# Tuning a minibinder against a bacterial SWIM-type domain-containing protein

The target is a SWIM-type domain-containing protein from bacteria.

Target sequence: MAKTKATQPKIPAARTEWDDFLDGARGVSDSAKLAKALTMLRGEKFQLYADVQPEFVCGVVRSQSSGSRVYACRLANDGKYSCCTQNLIQCVVSRGSPCKHLLVLVVGLVKAGHLAPATALEWLRGARKKGLTADGYKPDKDVVTATFLKYKGMEAGEIDWRPTDTIPEDFYSA

Starting minibinder: QRYILASINPDKPAPPAFDNGKRLEPTPENIKRIAADIVELAPVQEDELKPYVFDPADLVYYEDENGIYRLLIPLRKKPQ

Modelled complex:
């Protein structure tokens, strides 16, 4: 008795939630910027700090080209975004859509399970609209400073400073 | 002469970190790096500091009795 080709049906592998996210990300991101970000994420050493909040994500991402250069990245729930160095030098490729550094942050957080895929896609979709004007991706100096201070607080602890023209009397004494 | 006075409190809670973030040991090299980072950030908040630079060899710091690092960061005006 010959058994037909319909023995046990072969169940195809299910698409993962990650695969669906990547398809969505390709739909809302510049393809070249996303490809660069995915390459960076294979290294994992580029994502130095992240803070995930209900209304935004922010973090710090290492430069590929300089071991000491880092970028403060932010994406808000209204789609406003930014990427710049700690002295406010804006990432030149932020016009029109999130740069590779911001995509490393957002996509990395989804990969690690710290940001819901649907939330990330909603905010990235908003960023395509906000990136059409400079105000949509302009860094805010107070926000950038706070991001870097939180990053340094993760590395070293809470940092505070003030400028002065004099040395306080008690600086050298207990 | 201009200075920045800074403190680093390693015992304050840190925000959540990504996999690649880690605490820095408070070595002299790491403290000098943190001081340089502060000097890069300070002109963002204080325009008057923009013409100033920092030489890491000029850093003076100590750890106080509470484990807080106290930094004196001397600044020099850039030559014209």
């Amino acid at each position: 008795m010959a058994k037909t080709k319909a023995t046990q049906p072969k169940i195809p592998a299910a698409r993962t939630e990650w695969d669906d996210f990547l398809d969505g990300a390709r739909g809302v991101s510049d393809s070249a910027k996303l490809a660069k970000a995915l390459t960076m994420l294979r290294g994992e050493k580029f994502q130095l700090y992240a803070d995930v909040q209900p209304e935004f994500v922010c973090g710090v991402v290492r430069s590929q080209s300089s071991g000491s250069r880092v970028y403060a990245c932010r994406l808000a729930n209204d789609g406003k975004y930014s990427c710049c160095t700690q002295n406010l030098i804006q990432c030149v490729v932020s016009r029109g859509s999130p740069c590779k550094h911001l995509l490393v942050l957002v996509v990395g957080l989804v990969k690690a399970g710290h940001l819901a895929p649907a939330t990330a896609l909603e905010w990235l979709r908003g960023a395509r609209k906000k990136g059409l004007t400079a105000d949509g991706y302009k860094p805010d100096k107070d926000v950038v400073t706070a991001t870097f201070l939180k990053y340094k607080g993760m590395e070293a602890g809470e940092i505070d400073w003030r400028p002065t023209d004099t040395i306080p009397e008690d600086f050298y004494s207990a | 002469q201009r200075y920045i006075l800074a403190s680093i409190n390693p015992d304050k809670p840190a925000p959540p970190a990504f996999d690649n973030g880690k605490r820095l040991e408070p070595t002299p090299e790491n403290i000098k790096r943190i001081a340089a980072d502060i000097v890069e950030l300070a002109p963002v908040q204080e325009d008057e500091l923009k013409p100033y630079v920092f030489d890491p060899a000029d850093l003076v710091y100590y750890e106080d009795e509470n484990g807080i690092y106290r930094l004196l960061i001397p600044l020099r005006k850039k030559p014209q």

Every structure and outcome here is a computer prediction, and none is a laboratory measurement.

## The binder's long loop, helix and neighboring strands

Problem: In step 1, what does P15Y+L41N do to the starting design?

Solution: It is predicted to destabilize the complex. The binder's loop residue Pro15 rests against target Tyr49, and its helix residue Leu41 against target Gln86 and Phe148. The variant cannot be placed reliably, so its contacts are unknown. A polar asparagine may be a poor partner for the phenylalanine ring, but the bulkier tyrosine could also be responsible.

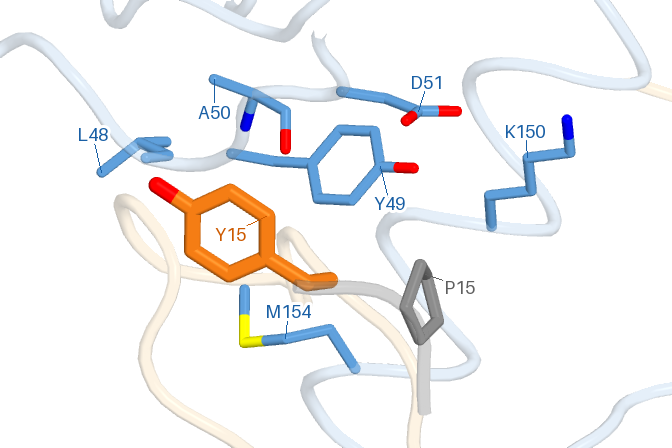
P15Y, overlaid on the earlier pose near target Tyr49 and Met154, with the old side chain gray, the new one orange and target residues blue. Here and below, any dashes link polar atoms that lie close in one sampled model; some don't hold up in repeat predictions, and the text doesn't count them.

Problem: How does L24M+E40L fare in step 2?

Solution: The calculation disfavors it. Binder Leu24, in the loop, lies against target Glu155 and shares a backbone hydrogen bond with it, while Glu40 on the helix hydrogen-bonds to target Gln86. Leucine's side chain cannot make that second bond, which is one possible cost. No dependable pose emerges to test the idea.

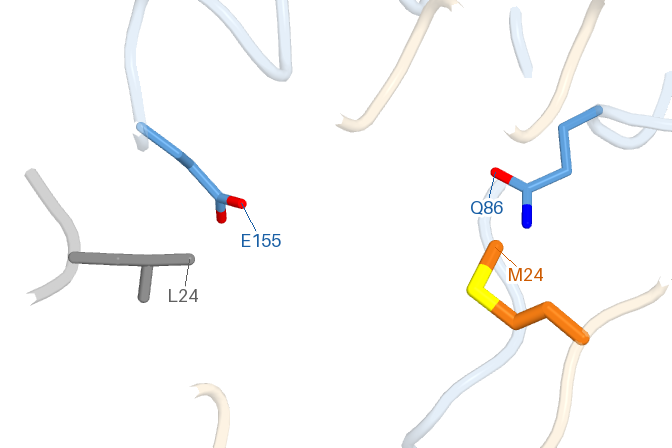
L24M, overlaid on the earlier pose, with target Gln86 and Glu155.

Problem: Step 3 tries R33N+L71K, in the helix and third strand. What happens?

Solution: The pair is inferior by the score. Binder Arg33 forms a salt bridge with target Glu155, though it also sits near the like-charged target Lys152. Binder Leu71 only grazes target Phe171. Asparagine gives up the bridge, and lysine puts a charge at a hydrophobic strand position. Either could matter, as the variant's placement is uncertain.

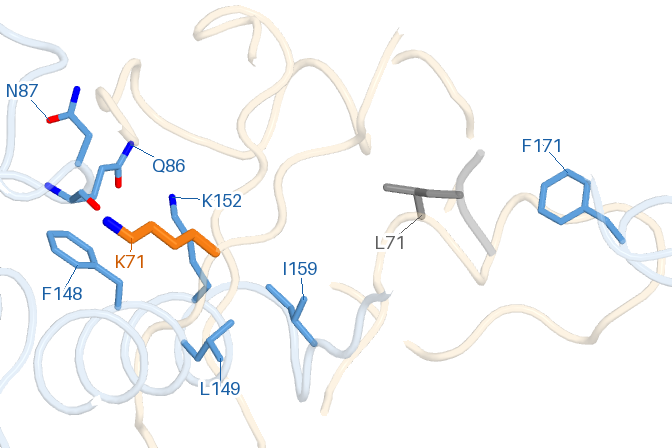
L71K, overlaid on the earlier pose, with target residues including Phe148, Ile159 and Phe171.

Problem: What about S7R+R33K in step 4?

Solution: This is computed to be unfavorable, and the starting design remains the running best. Binder Ser7, in the first strand, pairs through its backbone with target Asp160. An arginine there might seem to suit the acid, and lysine keeps the positive charge at binder position 33, yet the prediction settles on no clear arrangement. Charge alone does not explain this result.

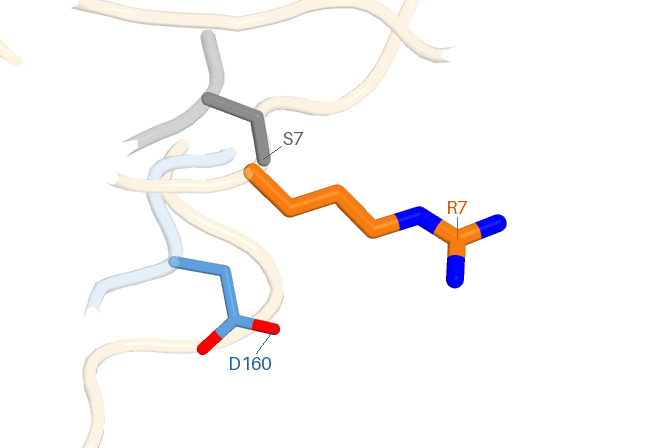
S7R, overlaid on the earlier pose beside target Asp160.

Problem: Step 5 brings F18L+P43Y, in the loop and helix. How does it compare?

Solution: It is predicted to stabilize the complex greatly and becomes the running best. Binder Phe18 touched target Gln47, Ala50, Gly108, Leu109 and His114; the smaller leucine keeps Ala50, Leu109 and His114. Neither proline nor tyrosine at binder position 43 holds a steady target contact.

The helix's contacts shift too. Binder Asp37 gains a backbone hydrogen bond to target Gln86 and binder Leu41 reaches target Thr145, while binder Val44 loses its backbone bond to target Lys141. Leucine may fit its patch more comfortably, or removing proline may relax the helix. This step cannot separate the two.

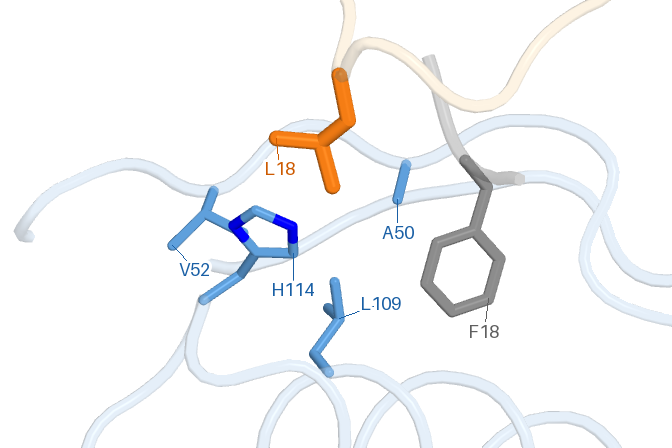
F18L, with the old binder overlaid on the new pose, near target Ala50, Leu109 and His114.

## The strands and the target's C-terminal stretch

Problem: What comes of V60K+K77R in step 6?

Solution: The calculation favors it, and both mutations are carried forward. In the binder's second strand, Val60 lay against target Tyr172, whereas Lys60 lies against target Phe171. Lysine's long hydrocarbon stem can cover an aromatic ring while its charge stays in water, which may help here. Binder position 77, in a loop, has no lasting target contact before or after.

Binder Tyr62 gains contact with target Asp170 but loses a hydrogen bond to the backbone of target Phe171. Binder Asp37 and Leu41 also give up their backbone bond and contact, respectively, with target Gln86.

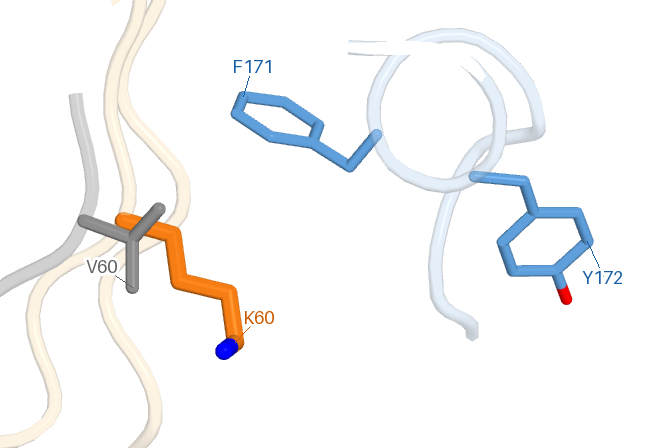
V60K beside target Phe171 and Tyr172.

Problem: How does the running best respond to L5E+D11N+E40Q in step 7?

Solution: The combination is computed to be strongly unfavorable. In the binder's first strand, Leu5 touches target Arg162, Thr164, Pro168 and Phe171. Glutamate keeps the backbone pairing with Arg162 and adds a salt bridge to it, but loses Thr164 and Phe171.

Binder loop position 11 stays free of steady contacts, Gln40 only brushes target Gln86 and Asn87, and binder Ala14 loses a backbone hydrogen bond with target Gly153. The losses are spread out, so no single mutation can be blamed.

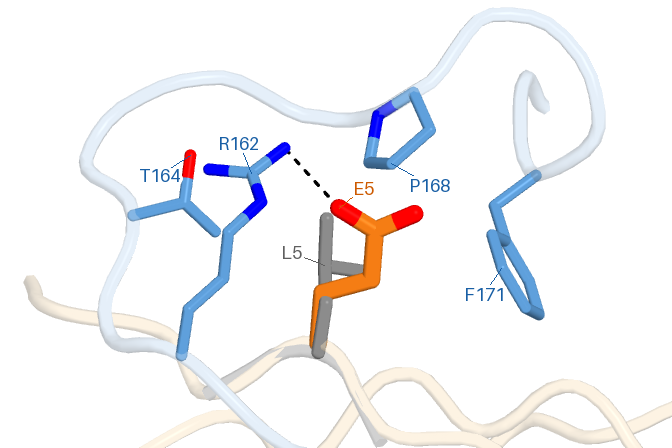
L5E among target Arg162, Thr164, Pro168 and Phe171.

Problem: Where does A6N+K22F lead in step 8?

Solution: It is far inferior by the score. Binder Ala6, in the first strand, sits against target Trp161. Asparagine retains that contact and adds a hydrogen bond to the backbone of target Asp160. In the loop, binder Lys22 skims target Glu155, and phenylalanine does little more, skimming Met154 as well.

Meanwhile binder Ile8, Ala14 and Arg23 lose their links to target Gly157, Gly153 and Glu155, respectively. The new hydrogen bond appears not to make up for that loosening.

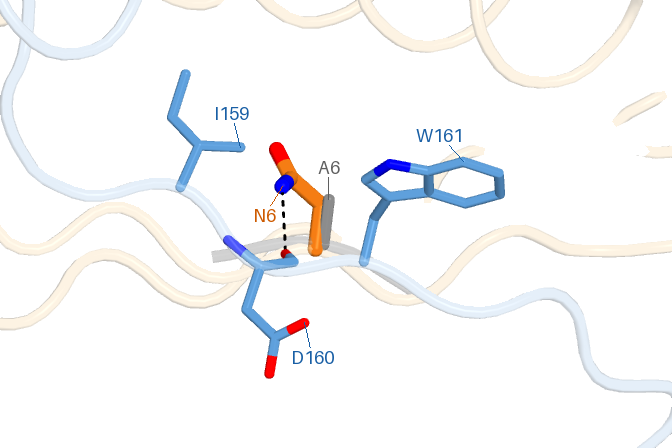
A6N beside target Ile159, Asp160 and Trp161.

## The helix near target Leu88

Problem: Step 9 combines A17W+V44N+Y62H. What is the result?

Solution: The calculation heavily disfavors it and yields no trustworthy pose. All three original binder residues touch the target: Ala17 in the loop meets Met154, Val44 on the helix meets Asn87, Leu88 and Lys141, and Tyr62 in the second strand meets Asp170 and Phe171. Tryptophan may crowd the loop, while asparagine and histidine offer less nonpolar surface.

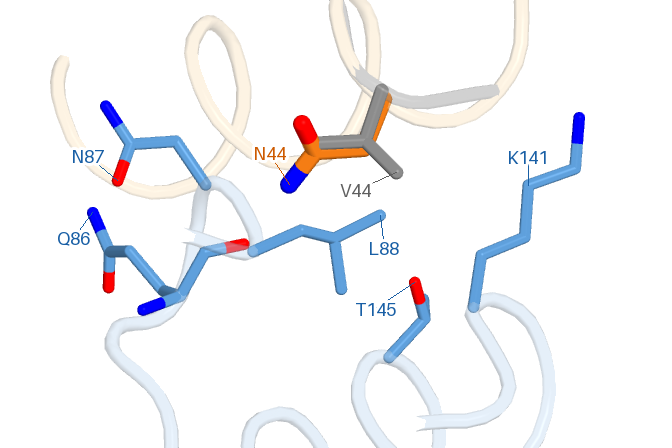
V44N, overlaid on the earlier pose near target Asn87, Leu88 and Lys141.

Problem: And I34A+V44D, both on the helix, in step 10?

Solution: A large destabilization is predicted, again with the binder's position unresolved. Binder Ile34 only lightly touches target Ala156 and Ile159, though it may support the binder's own fold. Aspartate at binder position 44 could in principle pair with target Lys141, but it also puts a charge beside target Leu88. Both polar replacements of Val44 accompany large setbacks, suggesting a hydrophobic preference, although neither is tested alone.

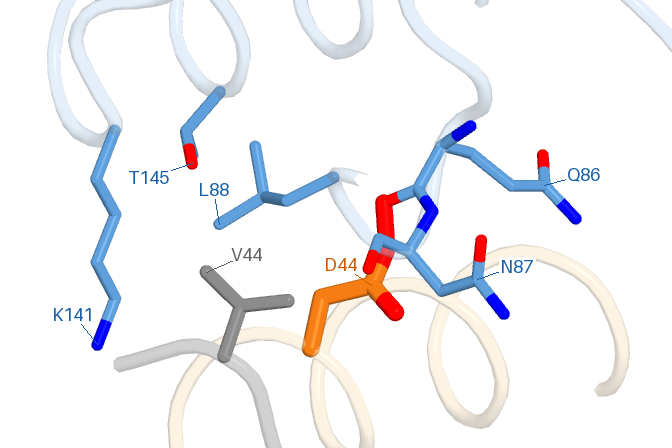
V44D near target Asn87, Leu88 and Lys141.

## The first strand and the binder's loops

Problem: What does step 11 show with L5E+D19P+N20G?

Solution: This set is superior by the score and becomes the running best. Binder Glu5 again trades contact with target Thr164 and Phe171 for a salt bridge to target Arg162. In the loop, binder Asp19 only grazed target Lys45, whereas Pro19 rests on target Glu44. Binder Asn20 hydrogen-bonded to target Lys45, whereas Gly20 makes backbone hydrogen bonds with target Glu44 and Gln47. Binder Leu18 leaves target His114 and gains Leu48 and Tyr49.

Proline restricts a backbone and glycine permits unusual angles, so together they may shape a better-fitting turn. Because L5E also appears in the setback of step 7, its salt bridge cannot simply take the credit.

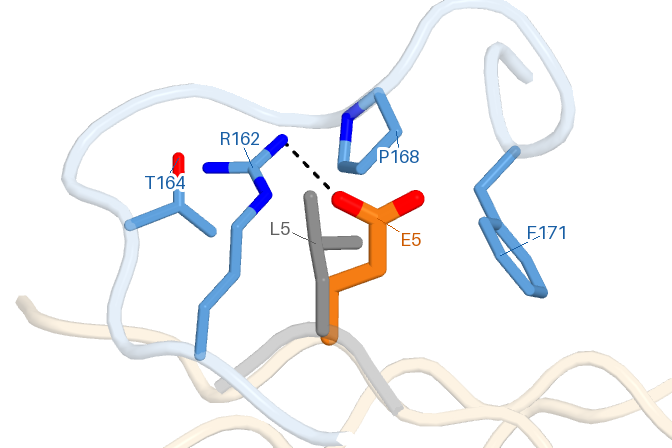
L5E with target Arg162, Thr164, Pro168 and Phe171.

Problem: What is the effect of D11N+D58E in step 12?

Solution: The calculation is essentially indifferent, so the running best stands. Both binder positions lie in loops and lack steady target contacts before and after. Binder Arg23 gains a hydrogen bond to the backbone of target Met154, and binder Ile34 gains contact with target Ala156, without any clear benefit.

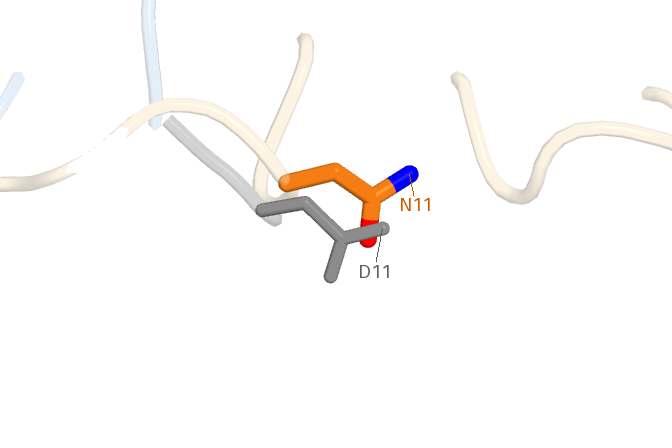
D11N, with no target residue close enough to be drawn.

Problem: How does A17L+E46L do in step 13?

Solution: It is computed to be unfavorable. Binder Leu46, just past the helix, adds target Trp161 to the Pro163 contact that glutamate already had. But binder Leu17 makes only a glancing contact with target Met154, where alanine sat against it. Binder Ile34 gains target Ala156, while binder Glu40 and Val44 lose target Gln86 and Asn87, respectively. The extra hydrophobic contact may come at the expense of the helix's seating.

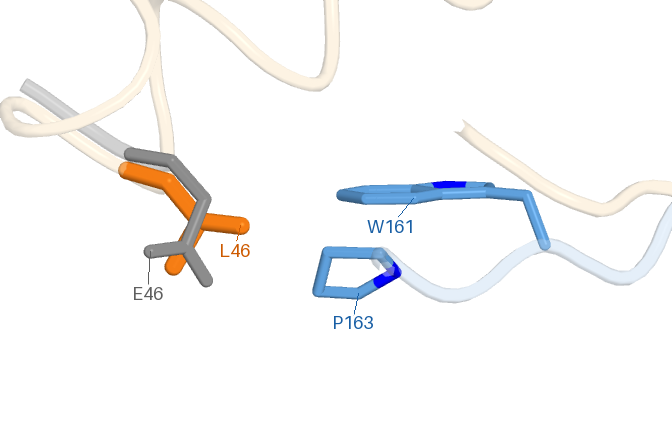
E46L beside target Trp161 and Pro163.

Problem: Step 14 introduces G21F+R70L. What follows?

Solution: It is predicted to destabilize the complex severely, leaving no reliable pose. Binder Gly21, in the loop, lies just within reach of target Gln47, Leu48 and Met154, and binder Arg70, in the third strand, leans on target Phe171. A phenylalanine could obstruct the turn, and leucine lacks arginine's reach and charge for engaging an aromatic ring.

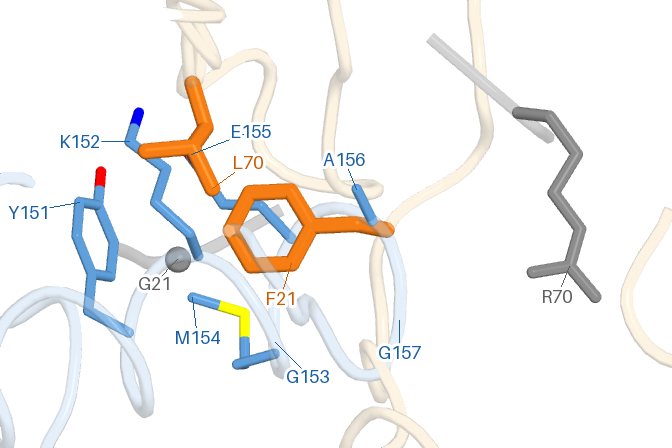
R70L and G21F, overlaid on the earlier pose, with target residues Tyr151 through Gly157.

## The helix near target Thr145 and Gln86

Problem: What happens with P15I+Q45A in step 15?

Solution: The calculation strongly disfavors the pair. Binder Ile15 preserves the loop's contact with target Tyr49. On the helix, binder Gln45 touches target Trp161 and hydrogen-bonds to target Thr145, but alanine keeps only Trp161. Binder Glu40 also loses target Gln86. The missing polar anchor is a plausible cause, though losing proline's rigidity may contribute.

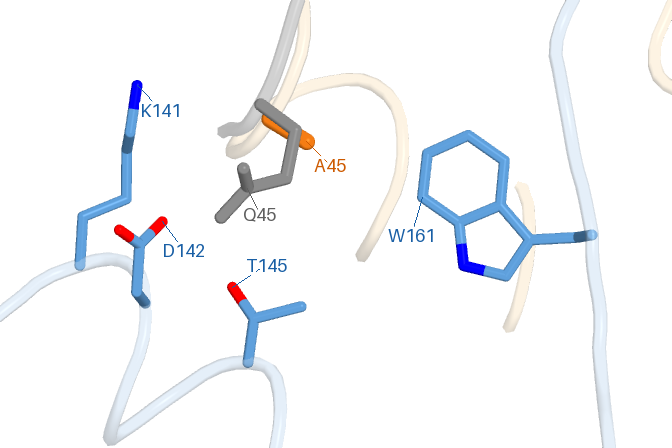
Q45A near target Thr145 and Trp161.

Problem: How does Q1S+E40Q compare in step 16?

Solution: It is about level by the score and is not kept. At the binder's N-terminus, Ser1 brushes target Asp165, where glutamine had no steady contact. Binder Gln40 lies against target Gln86 as glutamate did, and binder Ile34 gains target Ala156. The charge at binder position 40 appears dispensable in this setting.

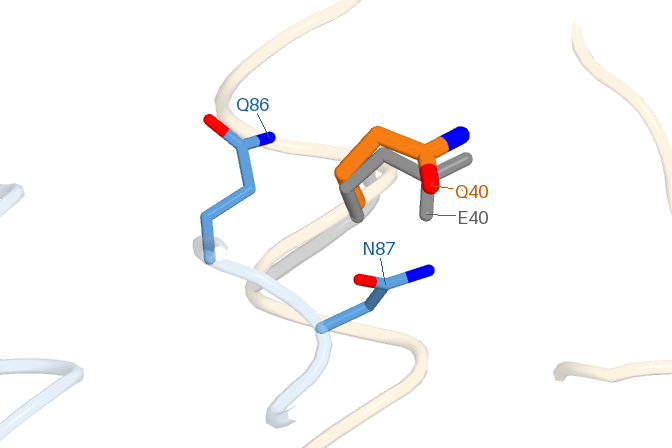
E40Q beside target Gln86 and Asn87.

Problem: What does A17L+E40Q+V53E do in step 17?

Solution: It is computed to be highly unfavorable. Binder Leu17 keeps contact with target Met154, Gln40 only skims target Gln86 and Asn87, and binder Arg2 no longer rests on target Asp165. Binder loop position 53 has no steady target contact as either valine or glutamate. These modest changes do not explain so large a drop.

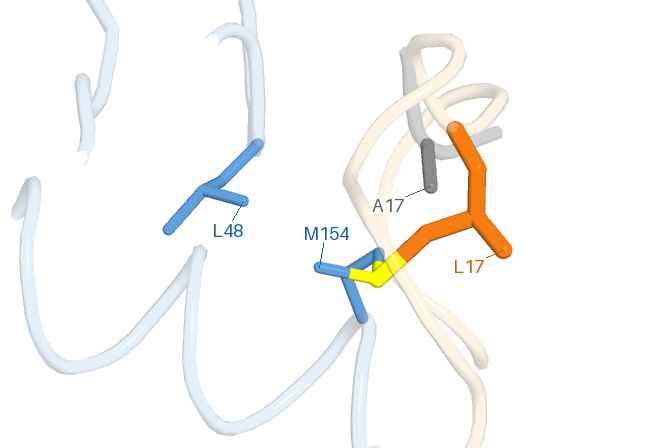
A17L near target Leu48 and Met154.

## What this target wants

The overall best design comes from step 11 and carries L5E+D19P+N20G together with the earlier F18L+P43Y and V60K+K77R. It is far superior to the start by the score, and its interface is predicted with confidence.

Final minibinder: QRYIEASINPDKPAPPALPGGKRLEPTPENIKRIAADIVELAYVQEDELKPYVFDPADLKYYEDENGIYRLLIPLRRKPQ

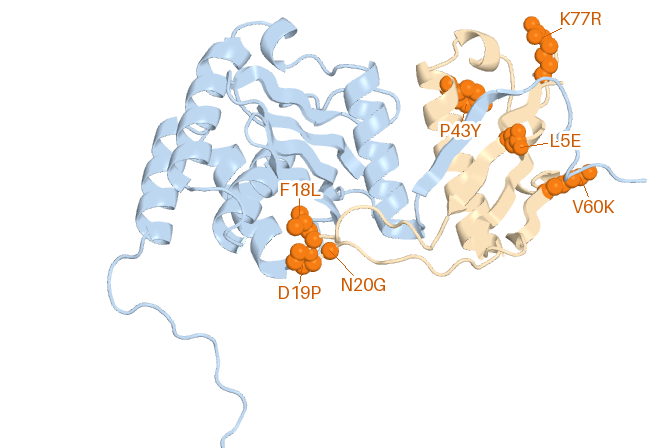
The whole final complex, with the target pale blue, the binder pale orange and side chains that differ from the start as orange spheres.

The predictions favor a first strand whose backbone pairs with target Glu158, Asp160, Arg162 and Thr164, flanked by salt bridges from binder Arg2 to target Asp165 and binder Glu5 to target Arg162. Binder Ile4, Ala6, Ile38 and Ala42 supply nonpolar surface around target Trp161.

In the loop, they favor binder Leu18 against target Gln47 through Ala50, followed by a compact Pro19–Gly20–Gly21 turn. On the helix, they favor hydrophobic Leu41 against target Phe148 and Leu149, hydrophobic Val44 against target Leu88, and a hydrogen-bonding Gln45 at target Thr145. Long or aromatic side chains at binder positions 60, 62, 70 and 72 cover target Phe171.

The changes to avoid are polar residues at binder positions 41 and 44, added bulk at 6, 17 and 21, replacement of Pro15, and shortening of Gln45. Each was tried only alongside other mutations, so these are predicted tendencies rather than isolated effects.